Q: What is the target, and where is its site?

A: It is a WYL domain-containing protein from Enterococcaceae, possibly just one domain. The site spans an N-terminal helix, several strands and the start of a later helix.

Q: The target sequence is: MYELFRFMYAGKEVTFTFRFWGIIEAALDKLPNGKVIKRYEDDSVIIEATAYDTGVIMWLLSQGKNVQVLSPPYFVEKIKLEIESMQKRYTT

The starting design, a 74-residue helical minibinder, is: SEDLSDLSAEDREFIREMAREFQENLRYLREEARREGNDEDDQALIRITREQFRRFLEEVREFRERVRRERAAQ

Predicted starting complex, target first:
Amino acid sequence: MYELFRFMYAGKEVTFTFRFWGIIEAALDKLPNGKVIKRYEDDSVIIEATAYDTGVIMWLLSQGKNVQVLSPPYFVEKIKLEIESMQKRYTT
Amino acid sequence: SEDLSDLSAEDREFIREMAREFQENLRYLREEARREGNDEDDQALIRITREQFRRFLEEVREFRERVRRERAAQ
Repeated sequence: MYELFRFMYAGKEVTFTFRFWGIIEAALDKLPNGKVIKRYEDDSVIIEATAYDTGVIMWLLSQGKNVQVLSPPYFVEKIKLEIESMQKRYTT
Repeated sequence: SEDLSDLSAEDREFIREMAREFQENLRYLREEARREGNDEDDQALIRITREQFRRFLEEVREFRERVRRERAAQ
């Protein structure tokens, strides 16, 4: 683990953005401080929210292909690494 | 100046990875903005993304100050 990463993010909430193709009301119920920043023509939205990162990661993963985390960069990397690990469970 | 020699090789690599991820997502958002007309919401989202990276760089600077204080106290 990077010393800089531990300094920055230990014990902190994360403010993050994600694109969401699922039911918007479900996301806002899960993330009551969530704000819709942008609405796209395909009915997807960008939401900005703040939450503790371990709990919110589980919810984000539960949404499958309906979620794309966009920022901050370390949070995007955490999601990518988890998805890669999940994929490895299915490949041989 | 951008002298990061007071950071470990691992922490310098972490900074590079975060910069790379930032650039990839900024490129993605700019491409989406071009397709969607580059309205005020697109511009706000790009500003939010850039601000998050600026805050990351400020935290790097704060960490470097802590490291220097700890070295001076030893």

How much of what follows is known?

A: All structures and binding effects come from prediction, so they are plausible estimates rather than measurements.

Q: What does p.Glu21Asp+p.Asp41Tyr do to the starting design?

A: The predicted effect is strongly negative, with no reliable placement on the target. Binder Glu21 lay against target Pro73 and paired with Lys80, while binder Asp41 touched target Lys38. Shortening one acid or removing the other could be responsible.

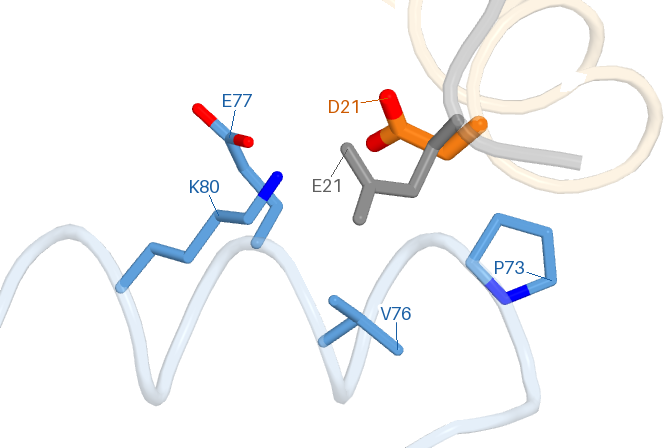
Binder p.Glu21Asp near target Pro73, Glu77 and Lys80, overlaid on the earlier pose, with the old side chain gray, the new orange and target residues blue. Throughout, dashed lines are the polar contacts of just the one model drawn; the discussion ignores those that don't recur across predictions.

Q: And p.Asp41Glu+p.Glu51Arg?

A: This is a better predicted binder and becomes the current lead. Binder Glu41 keeps the contact with target Lys38. Position 51, previously without a steady partner, now forms a salt bridge with target Glu48. That charge match plausibly helps, though neither substitution appears alone.

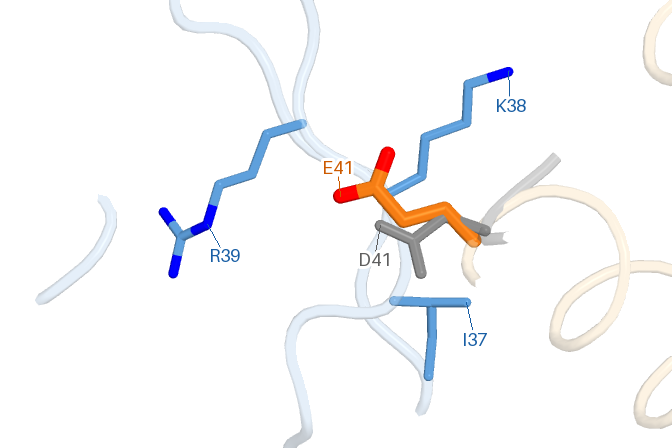
Binder p.Asp41Glu beside target Ile37, Lys38 and Arg39.

Q: What about p.Phe22Met?

A: It is a far poorer predicted binder, lacking a dependable pose. Phe22, in the binder's first helix, rested against target Pro72 and Pro73. Aromatic rings stack well on prolines, which flexible methionine probably cannot reproduce.

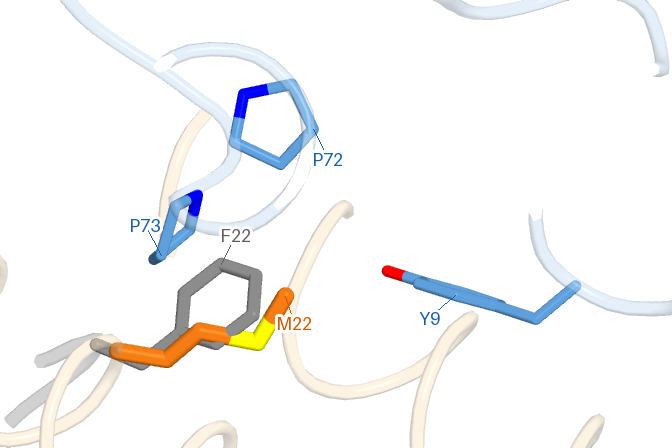
Binder p.Phe22Met with target Tyr9, Pro72 and Pro73.

Q: How does p.Leu45Glu+p.Gln52Ser fare?

A: Its predicted effect is sharply negative, and the docking becomes uncertain. In the binder's second helix, Leu45 covered target Ile37, Lys38 and Ile46, while Gln52 hydrogen-bonded to target Ser71 and the Thr15 backbone. Glutamate may suit that greasy patch badly, or serine may be too short.

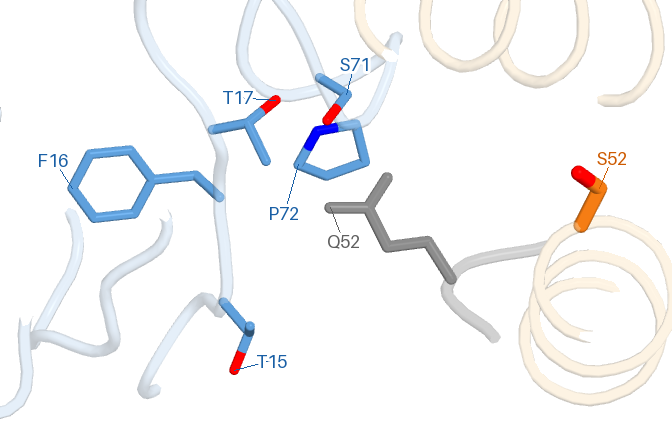
Binder p.Gln52Ser near target Thr15, Ser71 and Pro72, overlaid on the earlier pose.

Q: What happens with p.Phe63Tyr?

A: The predicted effect is positive, making this the current lead. Binder Phe63 touched target Phe5; tyrosine instead meets Glu3, Leu4 and Phe7 and hydrogen-bonds to Glu3. The pose shifts, and binder Asp11, Phe14 and Ile15 gain contacts with target Leu4. The hydroxyl seems to favor a closer fit around this helix.

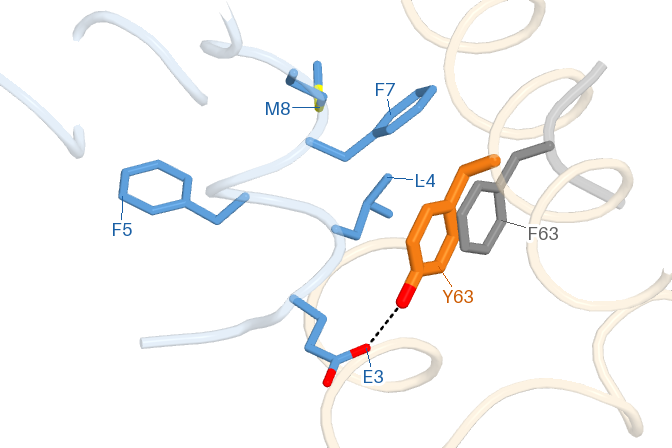
Binder p.Phe63Tyr with target Glu3, Leu4, Phe5 and Phe7.

Q: And p.Thr49Gln?

A: The predicted effect is neutral, so the lead stands. Binder Thr49 had no steady partner, and glutamine only grazes target Ser71 and Pro73, apparently too lightly to matter.

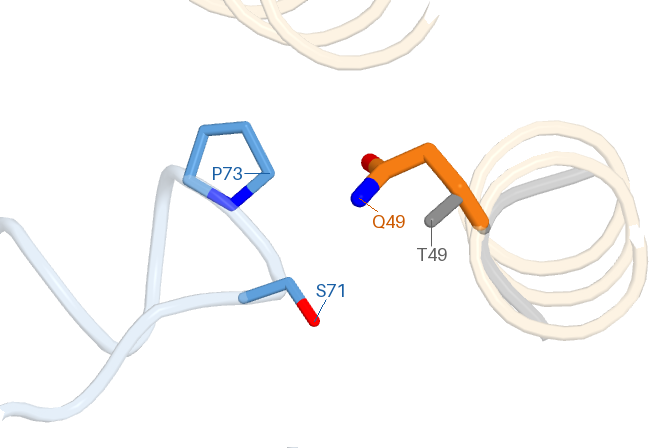
Binder p.Thr49Gln near target Ser71 and Pro73.

Q: What does p.Ile15Leu do?

A: It gives a poorer predicted binder. Both side chains touch target Leu4, and binder Val60 even gains a contact there, so the contacts do not explain the decline.

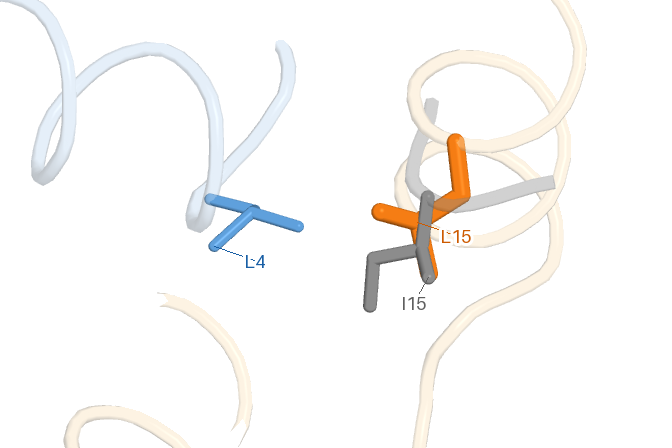
Binder p.Ile15Leu beside target Leu4.

Q: What about p.Gln52Phe?

A: The predicted effect is heavily negative. The ring touches target Thr15, Phe16, Ser71 and Pro72 but cannot make glutamine's hydrogen bonds. Binder Phe22 also loses both target prolines, and binder Glu17 and Glu21 approach the like-charged target Glu77. Rigid bulk here may disturb the neighboring fit.

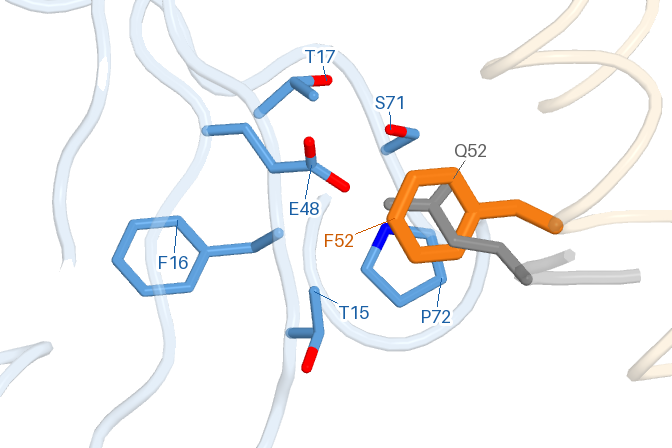
Binder p.Gln52Phe among target Thr15, Phe16, Ser71 and Pro72.

Q: How does p.Phe14Leu+p.Leu45Val compare?

A: This variant is a poorer predicted binder. Binder Phe14 touched target Tyr2, Leu4 and Phe5; leucine trades Tyr2 for Glu77. Binder Val45 keeps leucine's partners. Despite new contacts elsewhere, binder Phe22 loses target Pro72 and binder Gln52 loses its bond to target Ser71. Either smaller side chain could be unsettling the interface.

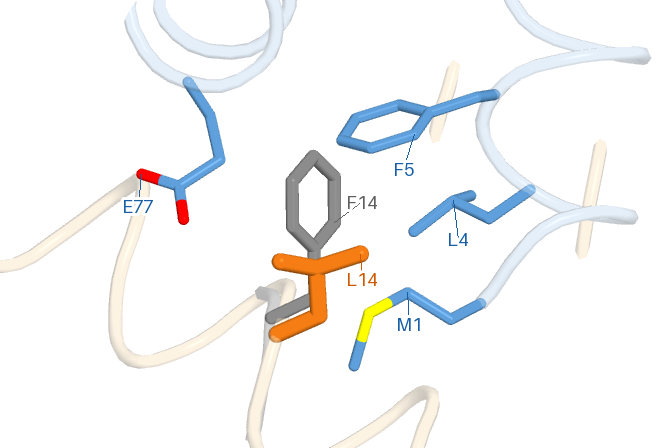
Binder p.Phe14Leu near target Leu4, Phe5 and Glu77, with the old binder overlaid on the new pose.

Q: And p.Phe14Val+p.Asp42Arg?

A: A much poorer predicted binder results, with no trustworthy pose. Valine removes the ring that covered the target's N-terminal residues. Binder Asp42 formed a salt bridge with target Lys38, which arginine would be expected to repel. Either could account for it.

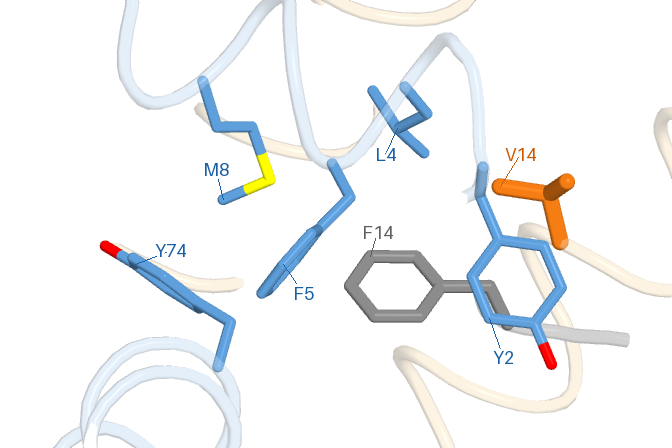
Binder p.Phe14Val near target Tyr2, Leu4 and Phe5, overlaid on the earlier pose.

Q: What comes of p.Leu45Gln+p.Gln52Leu?

A: The predicted effect is severely negative, and the binder's position is unresolved. A polar group replaces the leucine that covered target Ile37 and Ile46, while branched leucine replaces the hydrogen-bonding glutamine. Their shares cannot be separated.

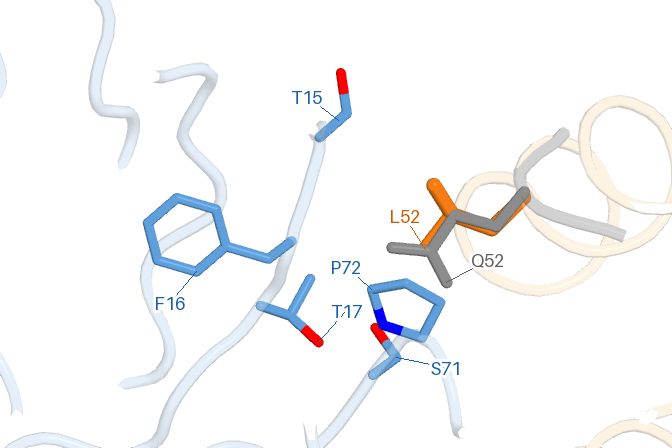
Binder p.Gln52Leu with target Thr15, Ser71 and Pro72.

Q: What about p.Gln52Met?

A: It is about as good a predicted binder as the current lead, which stays. Methionine gives up both hydrogen bonds yet touches the same target residues as phenylalanine did, and binder Glu32 gains a salt bridge with target Lys38. The bonds thus seem replaceable if the side chain remains long, slim and flexible.

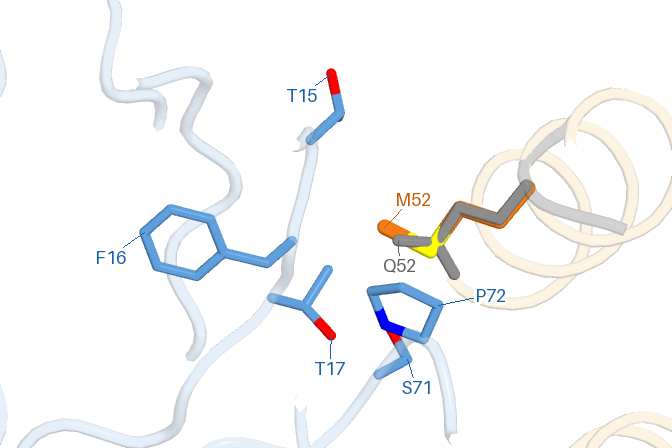
Binder p.Gln52Met among target Thr15, Phe16, Ser71 and Pro72.

Q: And p.Asp11Phe?

A: Here the predicted effect is strongly negative. Binder Asp11 hydrogen-bonded to the backbone of target Glu3 and Leu4, despite Glu3's like charge. Phenylalanine keeps only the Leu4 contact, the pose moves, and binder Ile15 and Phe22 lose contacts. Aspartate probably anchors the start of the target helix, where backbone amides lack partners.

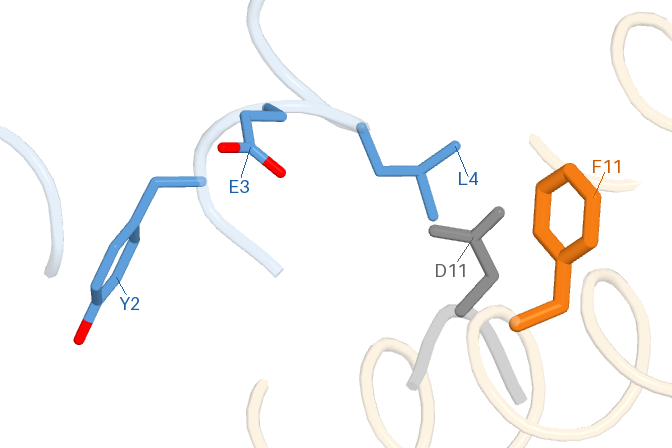
Binder p.Asp11Phe beside target Tyr2, Glu3 and Leu4.

Q: What does p.Ile48Val+p.Arg66Ala do?

A: It makes a far poorer predicted binder. Binder Ile48 touched target Ile37 and Glu48, but valine reaches only Glu48. Binder Arg66 lay against target Phe7, which alanine merely brushes. Both trim away contact surface, a likely cause.

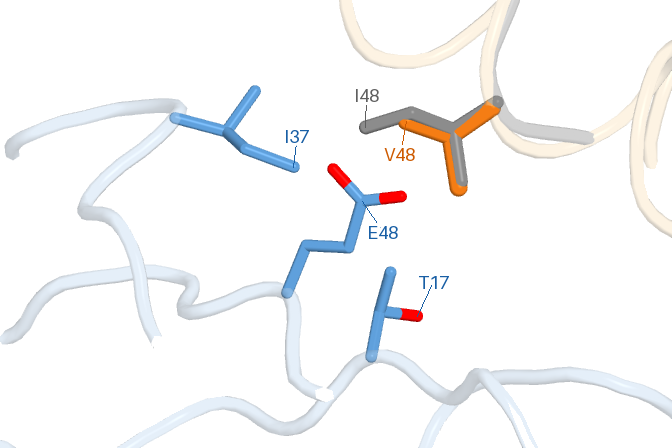
Binder p.Ile48Val near target Thr17, Ile37 and Glu48.

Q: How does p.Glu40Pro+p.Glu59Val fare?

A: The predicted effect is positive, and it becomes the current lead. Binder position 40 has no steady target contact either way, though proline can suit a helix start. Binder Val59 forfeits glutamate's salt bridge with target Lys12 but touches Phe7 as well as Met8 and Lys12. A nonpolar residue may suit that surface, although proline could also contribute.

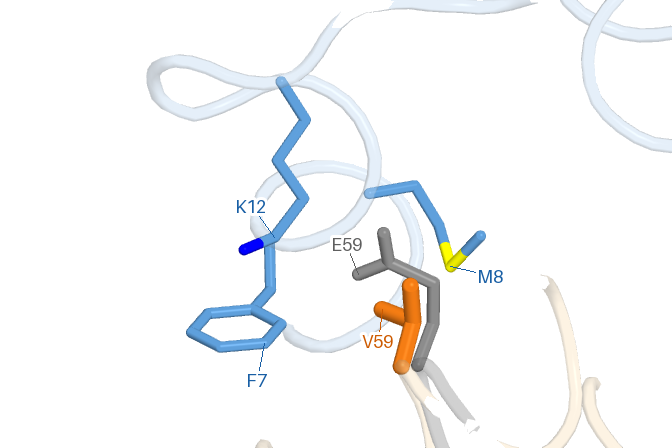
Binder p.Glu59Val with target Phe7, Met8 and Lys12.

Q: And p.Phe14Tyr+p.Ile48Trp?

A: This is a much poorer predicted binder. Binder Tyr14 trades target Met8 for Tyr74, while binder Trp48 leaves target Ile37 and Glu48 for Thr17 and Ser71. The pose shifts, costing binder Phe22 and Leu45 contacts. Either enlargement may crowd the interface.

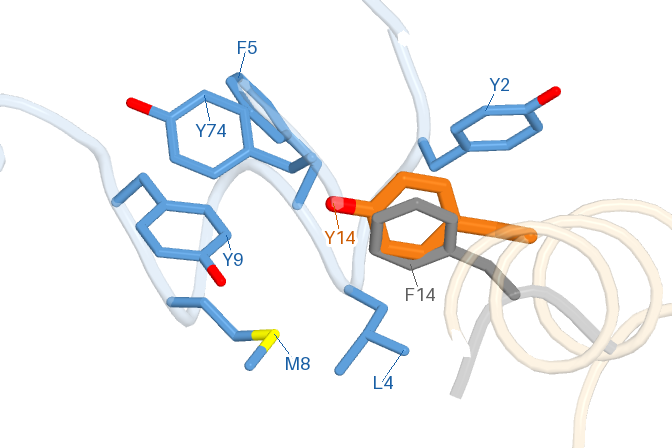
Binder p.Phe14Tyr among target Tyr2, Leu4, Phe5, Met8 and Tyr74.

Q: What about p.Phe22Thr+p.Leu45Ile?

A: The predicted effect is steeply negative. Binder Phe22 covered target Pro72, Pro73 and Tyr74, whereas threonine just skims Pro73. Binder Ile45 retains only target Ile37, and binder Glu41 and Asp42 lose target Lys38. Losing the ring fits the methionine result, but isoleucine may add to the cost.

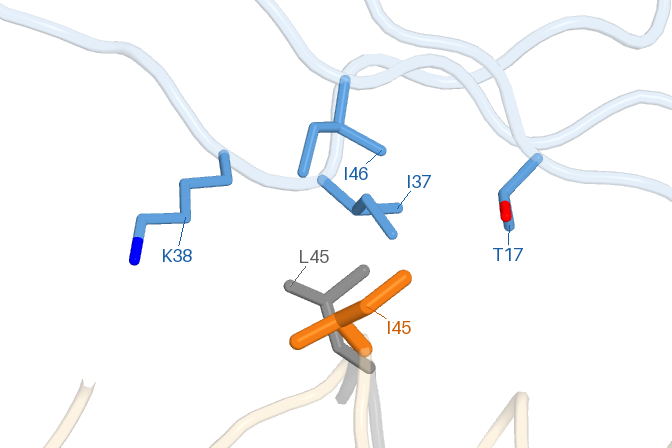
Binder p.Leu45Ile near target Ile37, Lys38 and Ile46.

Q: And p.Ile48Gly+p.Phe56Leu?

A: It is a far poorer predicted binder, without a settled pose. Glycine removes the side chain that met target Ile37 and may weaken the binder's helix. Leucine replaces the ring that lay against target Met8 and Tyr74. Either loss might suffice.

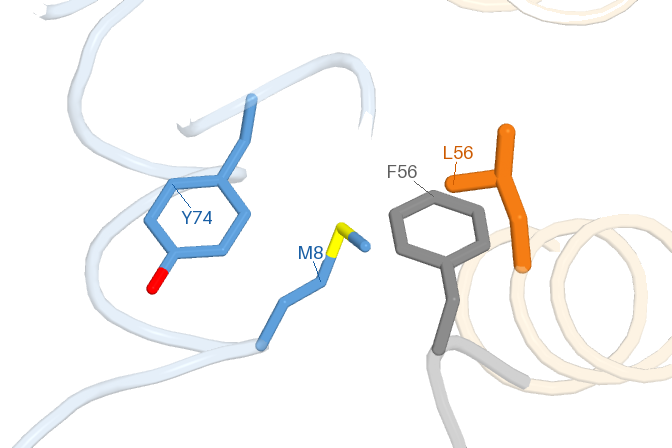
Binder p.Phe56Leu beside target Met8 and Tyr74.

Q: Which design is best overall?

A: The one carrying p.Glu40Pro+p.Asp41Glu+p.Glu51Arg+p.Glu59Val+p.Phe63Tyr is a far better predicted binder than the start, with a confidently modelled interface.

Its sequence is: SEDLSDLSAEDREFIREMAREFQENLRYLREEARREGNDPEDQALIRITRRQFRRFLEVVREYRERVRRERAAQ

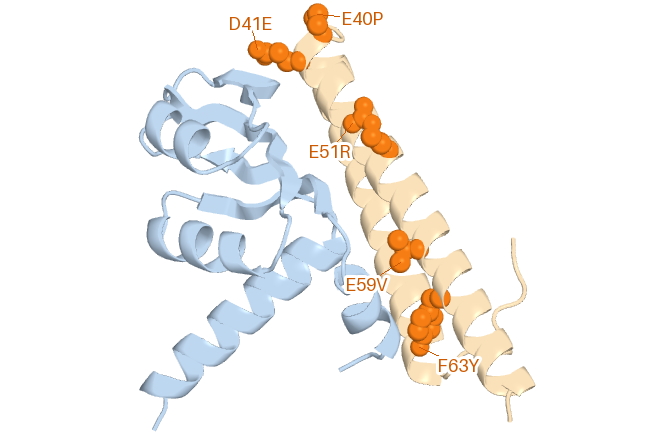
The final complex, with the target pale blue, the binder pale orange and side chains differing from the start as orange spheres.

Q: What does this target want from a binder?

A: Around the target's N-terminal helix, the predictions favor binder Asp11 for backbone hydrogen bonds, Ile15 against target Leu4, and Tyr63, although its hydrogen bond is absent from the final model. They also favor the Phe22 ring on the target prolines and slim, flexible glutamine or methionine at binder position 52.

Evidence from paired substitutions is less direct. It supports binder Phe14, Phe56, Val59 and Arg66 along the target's N-terminal helix, and binder Leu45 and Ile48 over target Ile37. It also supports acids at binder positions 41 and 42 facing target Lys38, and binder Arg51 facing target Glu48.

The predictions disfavor rings at binder positions 11 and 52, losing the ring at 22, and leucine at 15. More tentatively, they disfavor resizing the nonpolar contact residues, a polar residue at 45, or a positive charge facing target Lys38.